Biochemist: A loop tryptophan, flanked by charged residues, marks this site on a SnoaL-like domain-containing protein from Actinomycetota. The binder is a nanobody, numbered sequentially rather than by an antibody scheme.

The target is MTDAPPISSLPAPVRASIEATNAGDLAAFLATFTPDGAVDDWGRTFTGREPIAAWSDAEYIGKNMTLEVLSAEFPDVRTVVVKASVGGDGFNGPSTFTYRIDGDEGAAVTLMQIRE

The starting nanobody is EVQLVESGGGLVQPGGSLRLSCAASGFTLSDSGTSWVRQAPGKGLEWIGRIVRGGGKAYNPSLKSLVTISRDNSKNTLYLQMNSLRAEDTATYYCAKVKVEGLFAGANLEYLDYWGQGTTVTVSS

Co-folded model of the target and the binder:
Amino acid sequence: MTDAPPISSLPAPVRASIEATNAGDLAAFLATFTPDGAVDDWGRTFTGREPIAAWSDAEYIGKNMTLEVLSAEFPDVRTVVVKASVGGDGFNGPSTFTYRIDGDEGAAVTLMQIRE
Amino acid sequence: EVQLVESGGGLVQPGGSLRLSCAASGFTLSDSGTSWVRQAPGKGLEWIGRIVRGGGKAYNPSLKSLVTISRDNSKNTLYLQMNSLRAEDTATYYCAKVKVEGLFAGANLEYLDYWGQGTTVTVSS
């Protein structure tokens, strides 16, 4: 298995989340979450689309964050662990994005956890 | 007690280089994020860059080509290398400990709690 799978090989809501982030598209990003979905940013948890939107405006899409997928692991059918290079023009360093998704069809993200 | 002490400032000619140091005590630099921030005379605070616990770095895009952050864990010391300095780089330079960890933390000045007293860099003929 290579270190950098194509983004198209990720479950649909995870791919949509990354694409929305890279497009700066808050509405598309929020739409990837279940209504009670959450972001866990190093232990700060933002549950529901309104708190996620506020966090994203202040610290994520509002700061033009971009993700370049470096690797992906699939510990189980509901979990995708993506290591990404965060940033735009400069290397901002790797961060680990762990996505929990709803069901085998992967219709939505229930948690996006960010760690180092 | 947490303390951060910056050093290495001074007078430098345009085009010159300078390395600033930030000696930390009361905490271990590899356990927390740390930022460099500067304030030019009469201006607001400008975030320069940060280093996270594991050594990942991020920079203000407008300064990325001029600066490099490094850390020596054995000396518990953070460094800012500055090159090709211009008069507009005249400022007081601070290091600051990250209070609130996060993807963007360190670049959000509200998430910094302990600041050094600063070291002044003057770029002038």

How do they meet?

Structural biologist: Every structure and binding effect here is computed, not measured. The nanobody's CDR2 lies against target Trp42, Asn92 and Glu116, while Leu103 in CDR3 nestles among target Tyr60, Val86, Phe97 and Ile114. Each round is compared with the parent sequence, the best design so far.

Biochemist: What about Arg53→Leu/Lys57→Thr/Ala58→Ser/Val100→Arg?

Structural biologist: In CDR2, Arg53 rests on target Trp42, and Ala58 on target Asn92, which binder Lys57 grazes. Val100 in CDR3 meets target Arg44. Predicted binding is much weaker. No reliable pose emerges, though putting one arginine beside another may cause repulsion.

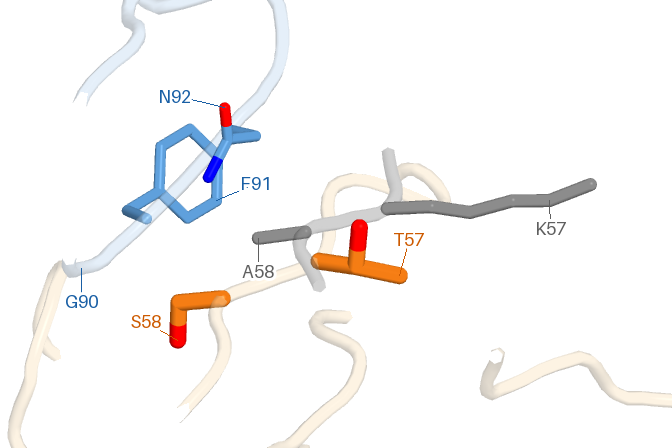
Ala58→Ser/Lys57→Thr, with old side chains gray, new ones orange, and target Gly90, Phe91 and Asn92 blue. Each close-up shows one of several predicted models, with close polar atoms joined by dashes; only those that persist from model to model count as bonds in the text.

Biochemist: And Lys57→Ala/Val100→Asp?

Structural biologist: The lysine brushes target Asn92 and Gly93, and the valine contacts target Arg44. This is expected to hurt badly. Aspartate might seem a natural partner for arginine, but there is no dependable structure to explain the result.

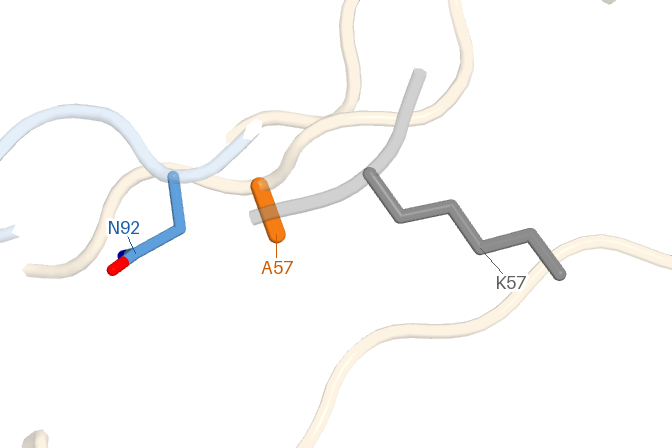
Lys57→Ala beside target Asn92.

Biochemist: How does Arg50→Lys/Gly55→Ala/Glu101→Arg/Phe104→Tyr fare?

Structural biologist: In CDR2, Arg50 skims target Asn92 and Gly55 skims target Glu116. In CDR3, Glu101 meets target Trp42, and Phe104 meets target Lys63 and Met65. The variant underperforms in silico. Its placement is uncertain, so the cause stays open.

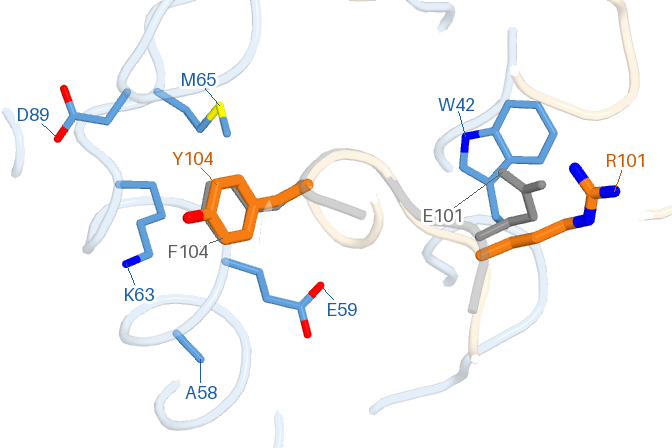
Phe104→Tyr/Glu101→Arg near target Trp42, Lys63 and Met65.

Biochemist: What does Gly54→Tyr/Gly55→Asn do?

Structural biologist: Both CDR2 glycines sit by target Glu116, Gly54 hydrogen-bonding through its backbone. Predicted binding is weaker, with no settled pose. Glycine allows backbone angles that other residues resist, and this loop may need them.

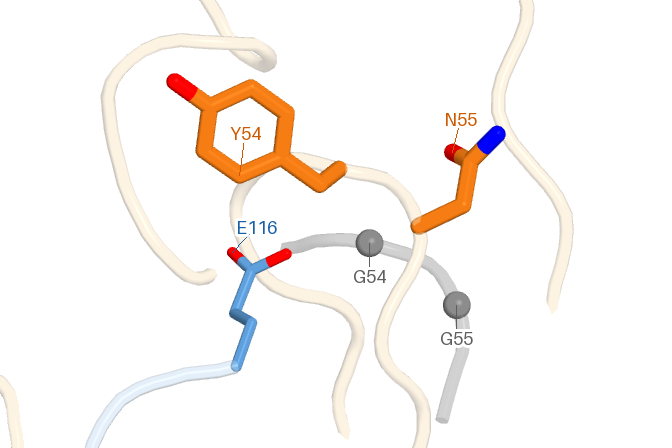
Gly54→Tyr/Gly55→Asn beside target Glu116.

Biochemist: And Val52→Ser/Ala58→Ser/Lys99→Glu/Glu101→Arg?

Structural biologist: Binder Val52, Ala58 and Glu101 touch target Glu116, Asn92 and Trp42, respectively, while Lys99 in CDR3 has no steady partner. The predicted effect is strongly negative. The charge reversals could disturb CDR3, but the geometry is too uncertain to tell.

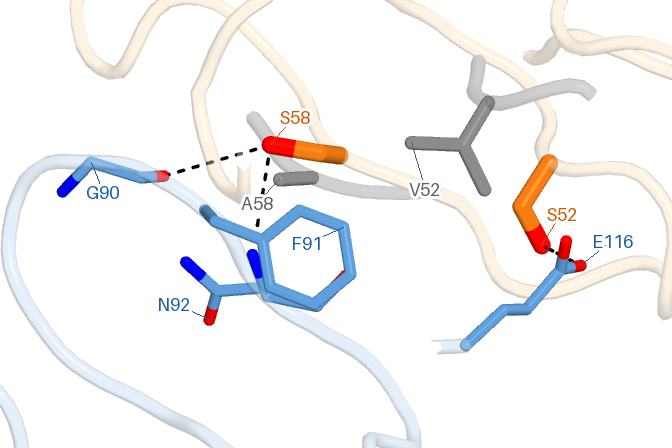
Ala58→Ser/Val52→Ser near target Asn92 and Glu116.

Biochemist: What happens with Ala58→Tyr/Glu101→Tyr?

Structural biologist: The alanine lies against target Asn92, the glutamate against target Trp42. The pair is expected to hurt. Binder Tyr58 reaches target Phe91 and Gly93 and hydrogen-bonds to the backbone of target Pro94, while binder Tyr101 keeps the tryptophan contact. Binder Arg53 leaves that tryptophan, however, and Leu103 trades target Phe97 for Phe91. Accommodating the rings may cost more than they contribute.

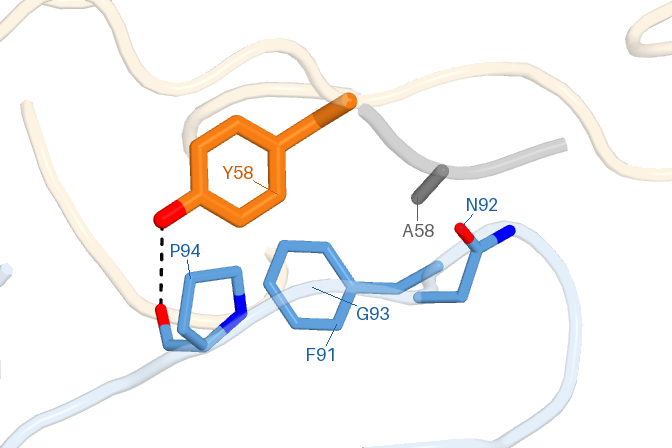
Ala58→Tyr with target Phe91, Gly93 and Pro94.

Biochemist: How about Gly56→Tyr/Gly102→Val?

Structural biologist: Gly56 in CDR2 just reaches target Glu116, and Gly102 in CDR3 brushes target Asp41, Trp42 and Arg44. This is predicted to be very damaging. Crowding is plausible, though no trustworthy pose shows it.

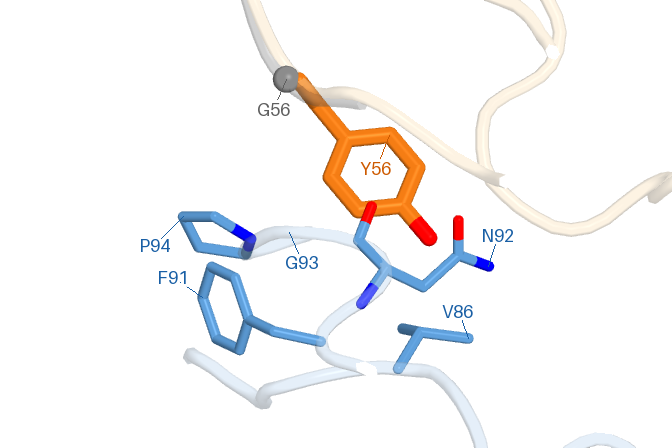
Gly56→Tyr, laid onto the parent sequence's pose, near target Phe91, Asn92 and Pro94.

Biochemist: And Ser32→Tyr/Val52→Thr/Gly56→Thr/Lys57→Pro?

Structural biologist: Ser32 in CDR1 has no steady contact. Binder Val52 and, faintly, Gly56 touch target Glu116, while the lysine grazes target Asn92 and Gly93. Predicted binding is much stronger, and this becomes the parent sequence. Both threonines hydrogen-bond to target Glu116, with Thr52 also touching target Trp42, and Thr56 target Pro94. Binder Tyr32 and Pro57 make little or no contact. Compact hydroxyl donors around a carboxylate are a likely explanation, although no change is isolated.

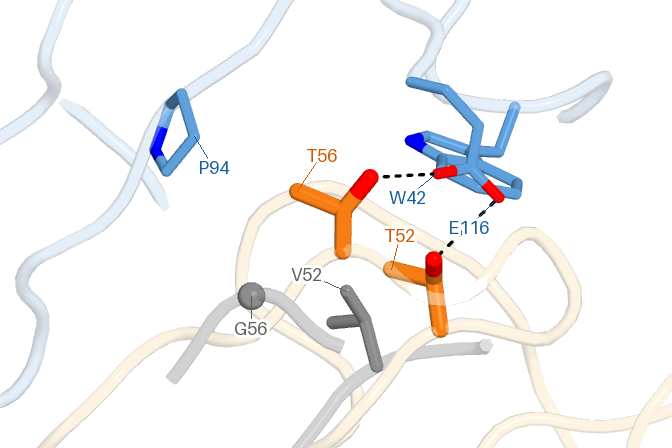
Val52→Thr/Gly56→Thr with target Trp42, Pro94 and Glu116.

Biochemist: What does Gly54→Tyr/Ala58→Leu do?

Structural biologist: The glycine's backbone bonds to target Glu116, and the alanine now rests on target Phe91. The variant underperforms badly in silico. Each replacement touches the same partner, but the backbone bond disappears and binder Arg53 loses target Trp42. Added bulk may distort CDR2.

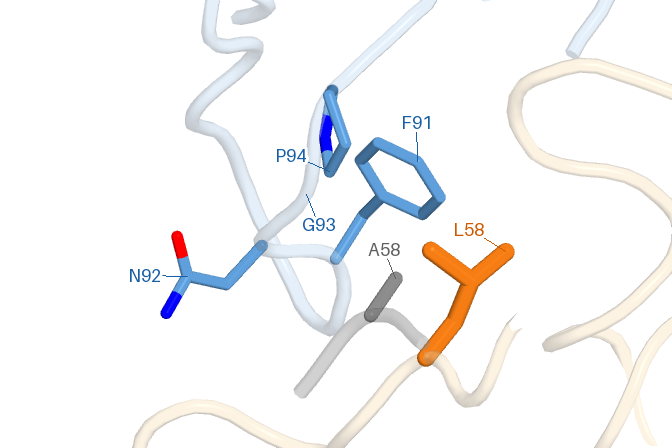
Ala58→Leu near target Phe91, Asn92 and Pro94.

Biochemist: And Gly33→Phe/Tyr59→Phe?

Structural biologist: Gly33 in CDR1 has no steady partner, while Tyr59 in CDR2 bonds backbone to backbone with target Asn92. The predicted effect is strongly positive, so both changes join the parent sequence. Binder Phe59 keeps that bond, Phe33 settles against target Trp42, and binder Phe104 gains target Phe91. Binder Glu101 and Trp47 release target Trp42 and Gly90, respectively. Covering the tryptophan with a nonpolar ring plausibly helps, though either change could contribute.

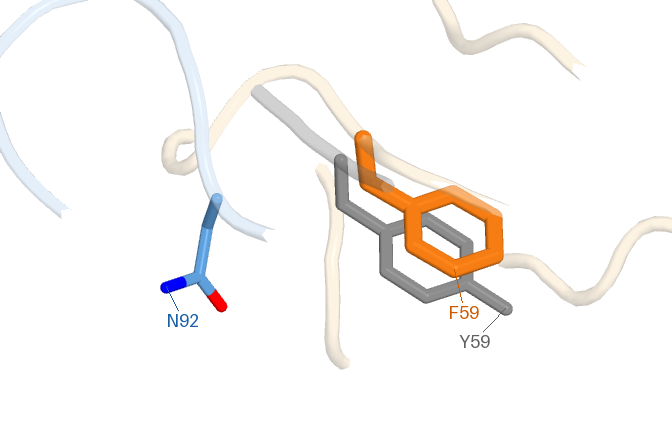
Tyr59→Phe beside target Asn92.

Biochemist: What about Phe33→Met/Thr56→Met/Gly102→Met/Phe104→Tyr?

Structural biologist: In order, the old residues cover target Trp42, bond to Glu116, skim Arg44, and lie against Glu59, Lys63, Met65 and Phe91. Predicted binding is far weaker. Binder Met33 still touches the tryptophan, but Met56 cannot replace the hydroxyl's bond. Binder Met102 meets target Arg44, which loses its bond to binder Glu101's backbone, and the tyrosine exchanges target Phe91 for Gly90. The lost hydrogen bonds may outweigh the new packing.

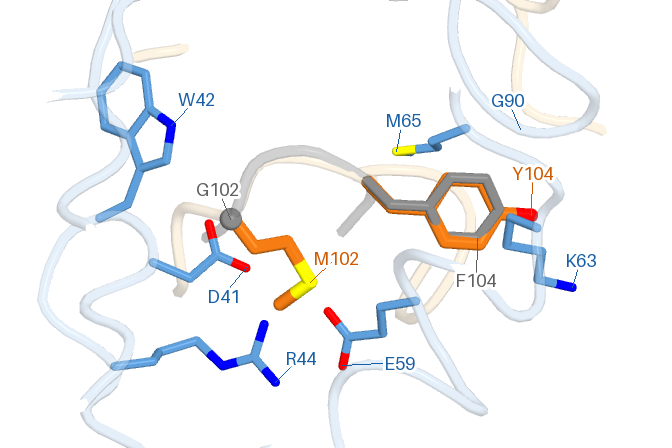
Phe104→Tyr/Gly102→Met near target Arg44, Lys63, Met65 and Gly90.

Biochemist: And Thr52→Phe/Thr56→His/Phe104→Tyr/Tyr111→Asn?

Structural biologist: The threonines bond to target Glu116, the phenylalanine reaches target Phe91, and Tyr111 in CDR3 grazes target Arg44 and Glu59. This is expected to hurt considerably. Binder His56 still bonds to the glutamate, but Phe52 does not, and Tyr104 again lacks the contact with target Phe91. The larger side chains may fit poorly.

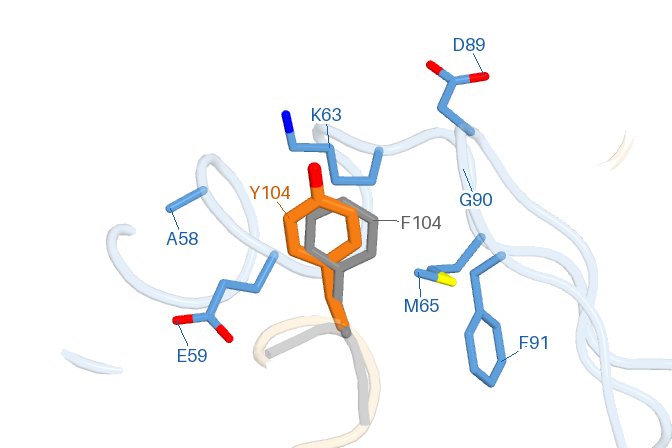
Phe104→Tyr with target Glu59, Lys63, Met65 and Phe91.

Biochemist: How does Phe33→Leu/Val100→Tyr/Glu101→Asp/Leu103→Lys fare?

Structural biologist: Binder Phe33 covers target Trp42, the valine and glutamate engage target Arg44, and binder Leu103 fills its hydrophobic pocket. The predicted effect is strongly negative. The pose shifts, binder Leu33 scarcely reaches the tryptophan, and Thr52 loses its hydrogen bond. The lysine abandons target Tyr60, Val86 and Phe97 and bonds to the backbones of target Pro94 and Arg115, probably because burying a charge is costly.

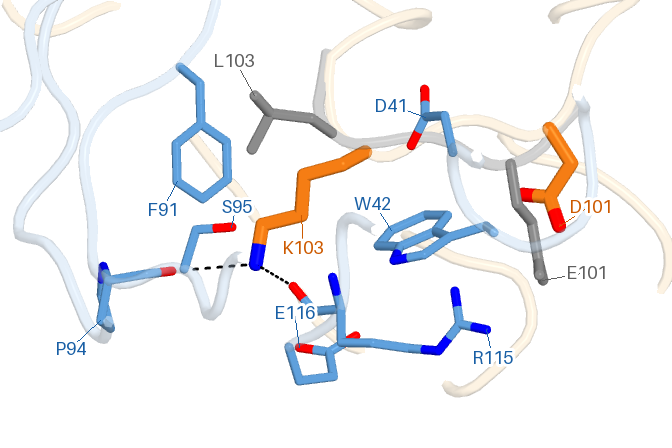
Leu103→Lys/Glu101→Asp near target Trp42, Pro94 and Arg115.

Biochemist: What about Phe33→Val/Arg53→Met?

Structural biologist: Both old residues lean on target Trp42. Predicted binding is much weaker. Both replacements still touch it, so the contacts alone do not explain the drop.

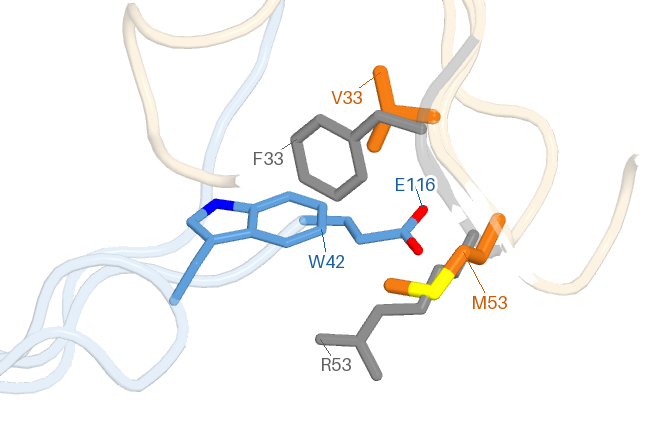
Arg53→Met/Phe33→Val with target Trp42 and Glu116.

Biochemist: And Thr56→Tyr/Phe59→Leu?

Structural biologist: The threonine touches target Pro94 and bonds to Glu116, and the phenylalanine's backbone pairs with target Asn92. The combination is predicted to be highly damaging. Tyrosine packs without the bond, the leucine's backbone pairs with target Gly90 instead, and binder Thr52 and Arg53 leave target Trp42. CDR2 seems to slip out of alignment.

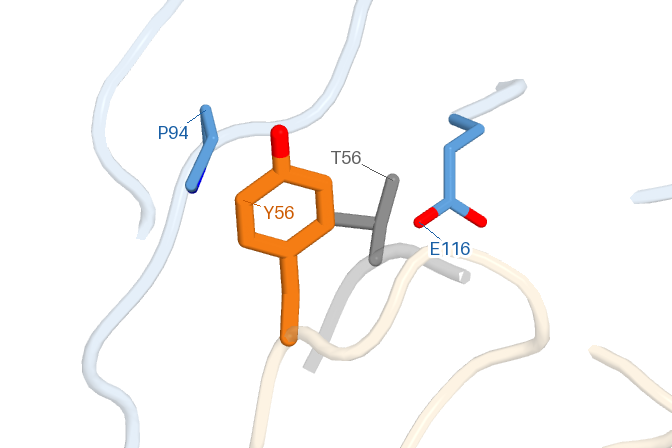
Thr56→Tyr beside target Pro94 and Glu116.

Biochemist: What happens with Thr52→Ile/Gly54→Lys/Ala58→Thr/Leu103→Val?

Structural biologist: The threonine and glycine bond to target Glu116, the alanine meets target Phe91, and the leucine occupies the pocket. The variant greatly underperforms in silico, with no reliable pose. Isoleucine lacks a hydroxyl and valine has less reach, but either explanation is conjecture.

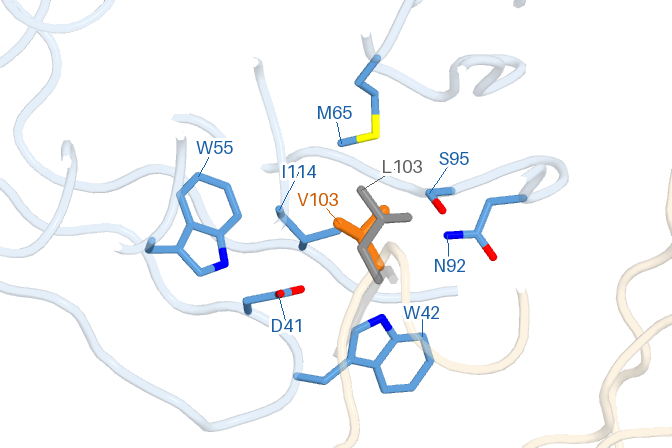
Leu103→Val near target Asp41, Trp42 and Ile114.

Biochemist: And Arg50→Tyr/Leu103→Arg?

Structural biologist: Both old residues contact target Phe91, the leucine from within the pocket. Predicted binding is far weaker. The tyrosine only grazes that ring, while the new arginine loses target Tyr60, Val86 and Phe97 and bonds to target Pro94's backbone. That echoes lysine, suggesting the pocket disfavors positive charge.

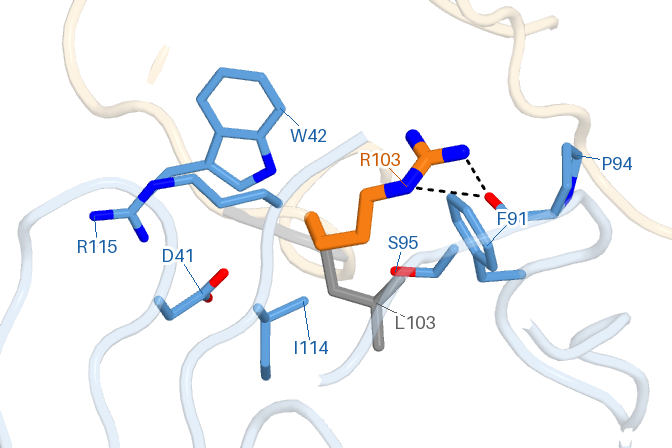
Leu103→Arg with target Trp42, Phe91, Pro94 and Ile114.

Biochemist: How about Phe33→Tyr/Arg50→Lys/Thr56→Ile/Gly102→Val?

Structural biologist: In order, the old residues touch target Trp42, touch Phe91, bond to Glu116, and skim Asp41, Trp42 and Arg44. This is expected to hurt greatly. Without a dependable pose, the lost threonine hydroxyl and bulk replacing glycine are only suspects.

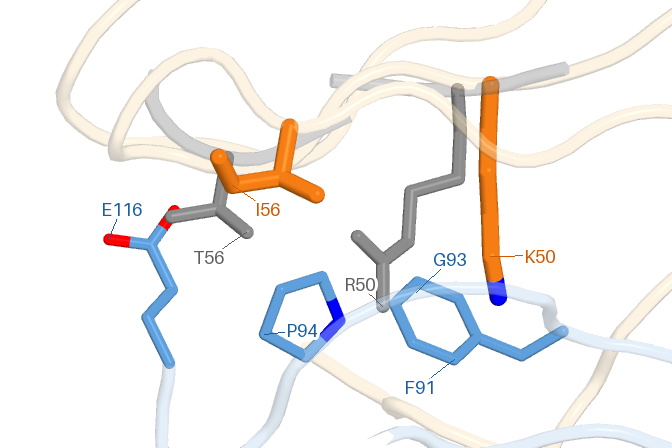
Thr56→Ile/Arg50→Lys near target Phe91, Pro94 and Glu116.

Biochemist: Which design comes out best overall?

Structural biologist: The one carrying Ser32→Tyr/Val52→Thr/Gly56→Thr/Lys57→Pro and Gly33→Phe/Tyr59→Phe, with much stronger predicted binding than the start.

Its sequence is EVQLVESGGGLVQPGGSLRLSCAASGFTLSDYFTSWVRQAPGKGLEWIGRITRGGTPAFNPSLKSLVTISRDNSKNTLYLQMNSLRAEDTATYYCAKVKVEGLFAGANLEYLDYWGQGTTVTVSS

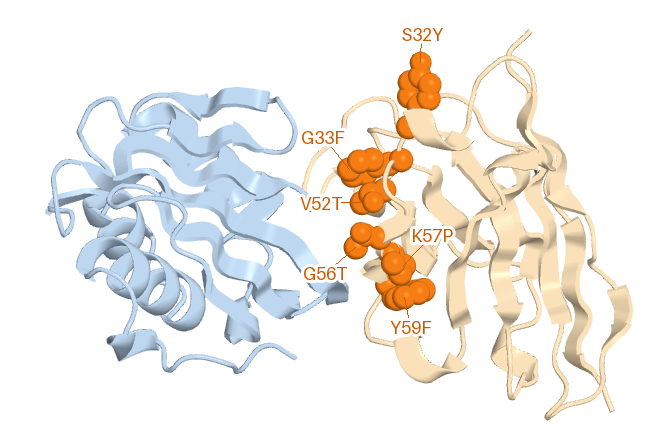
The whole final complex, with the target pale blue, the binder pale orange, and side chains that differ from the start as orange spheres.

Biochemist: So what does this target want from a binder?

Structural biologist: The changes come in groups, so single-position preferences are inferences. The predictions favor binder Phe33 and Arg53 against target Trp42, and small hydrogen-bond donors around target Glu116, namely binder Thr52, Thr56 and the Gly54 backbone. They favor nonpolar Leu103 in the pocket of target Tyr60, Val86, Phe91, Phe97 and Ile114, with binder Phe104 alongside and a small Ala58 against target Phe91. The backbones of binder Phe59 and Glu101 hold target Asn92 and Arg44, respectively.

On the nanobody, the predictions argue against positive charge at 103, either charge at 100, tyrosine at 104, bulky residues at 52, 56 or 58, and replacing the glycines at 54 and 102.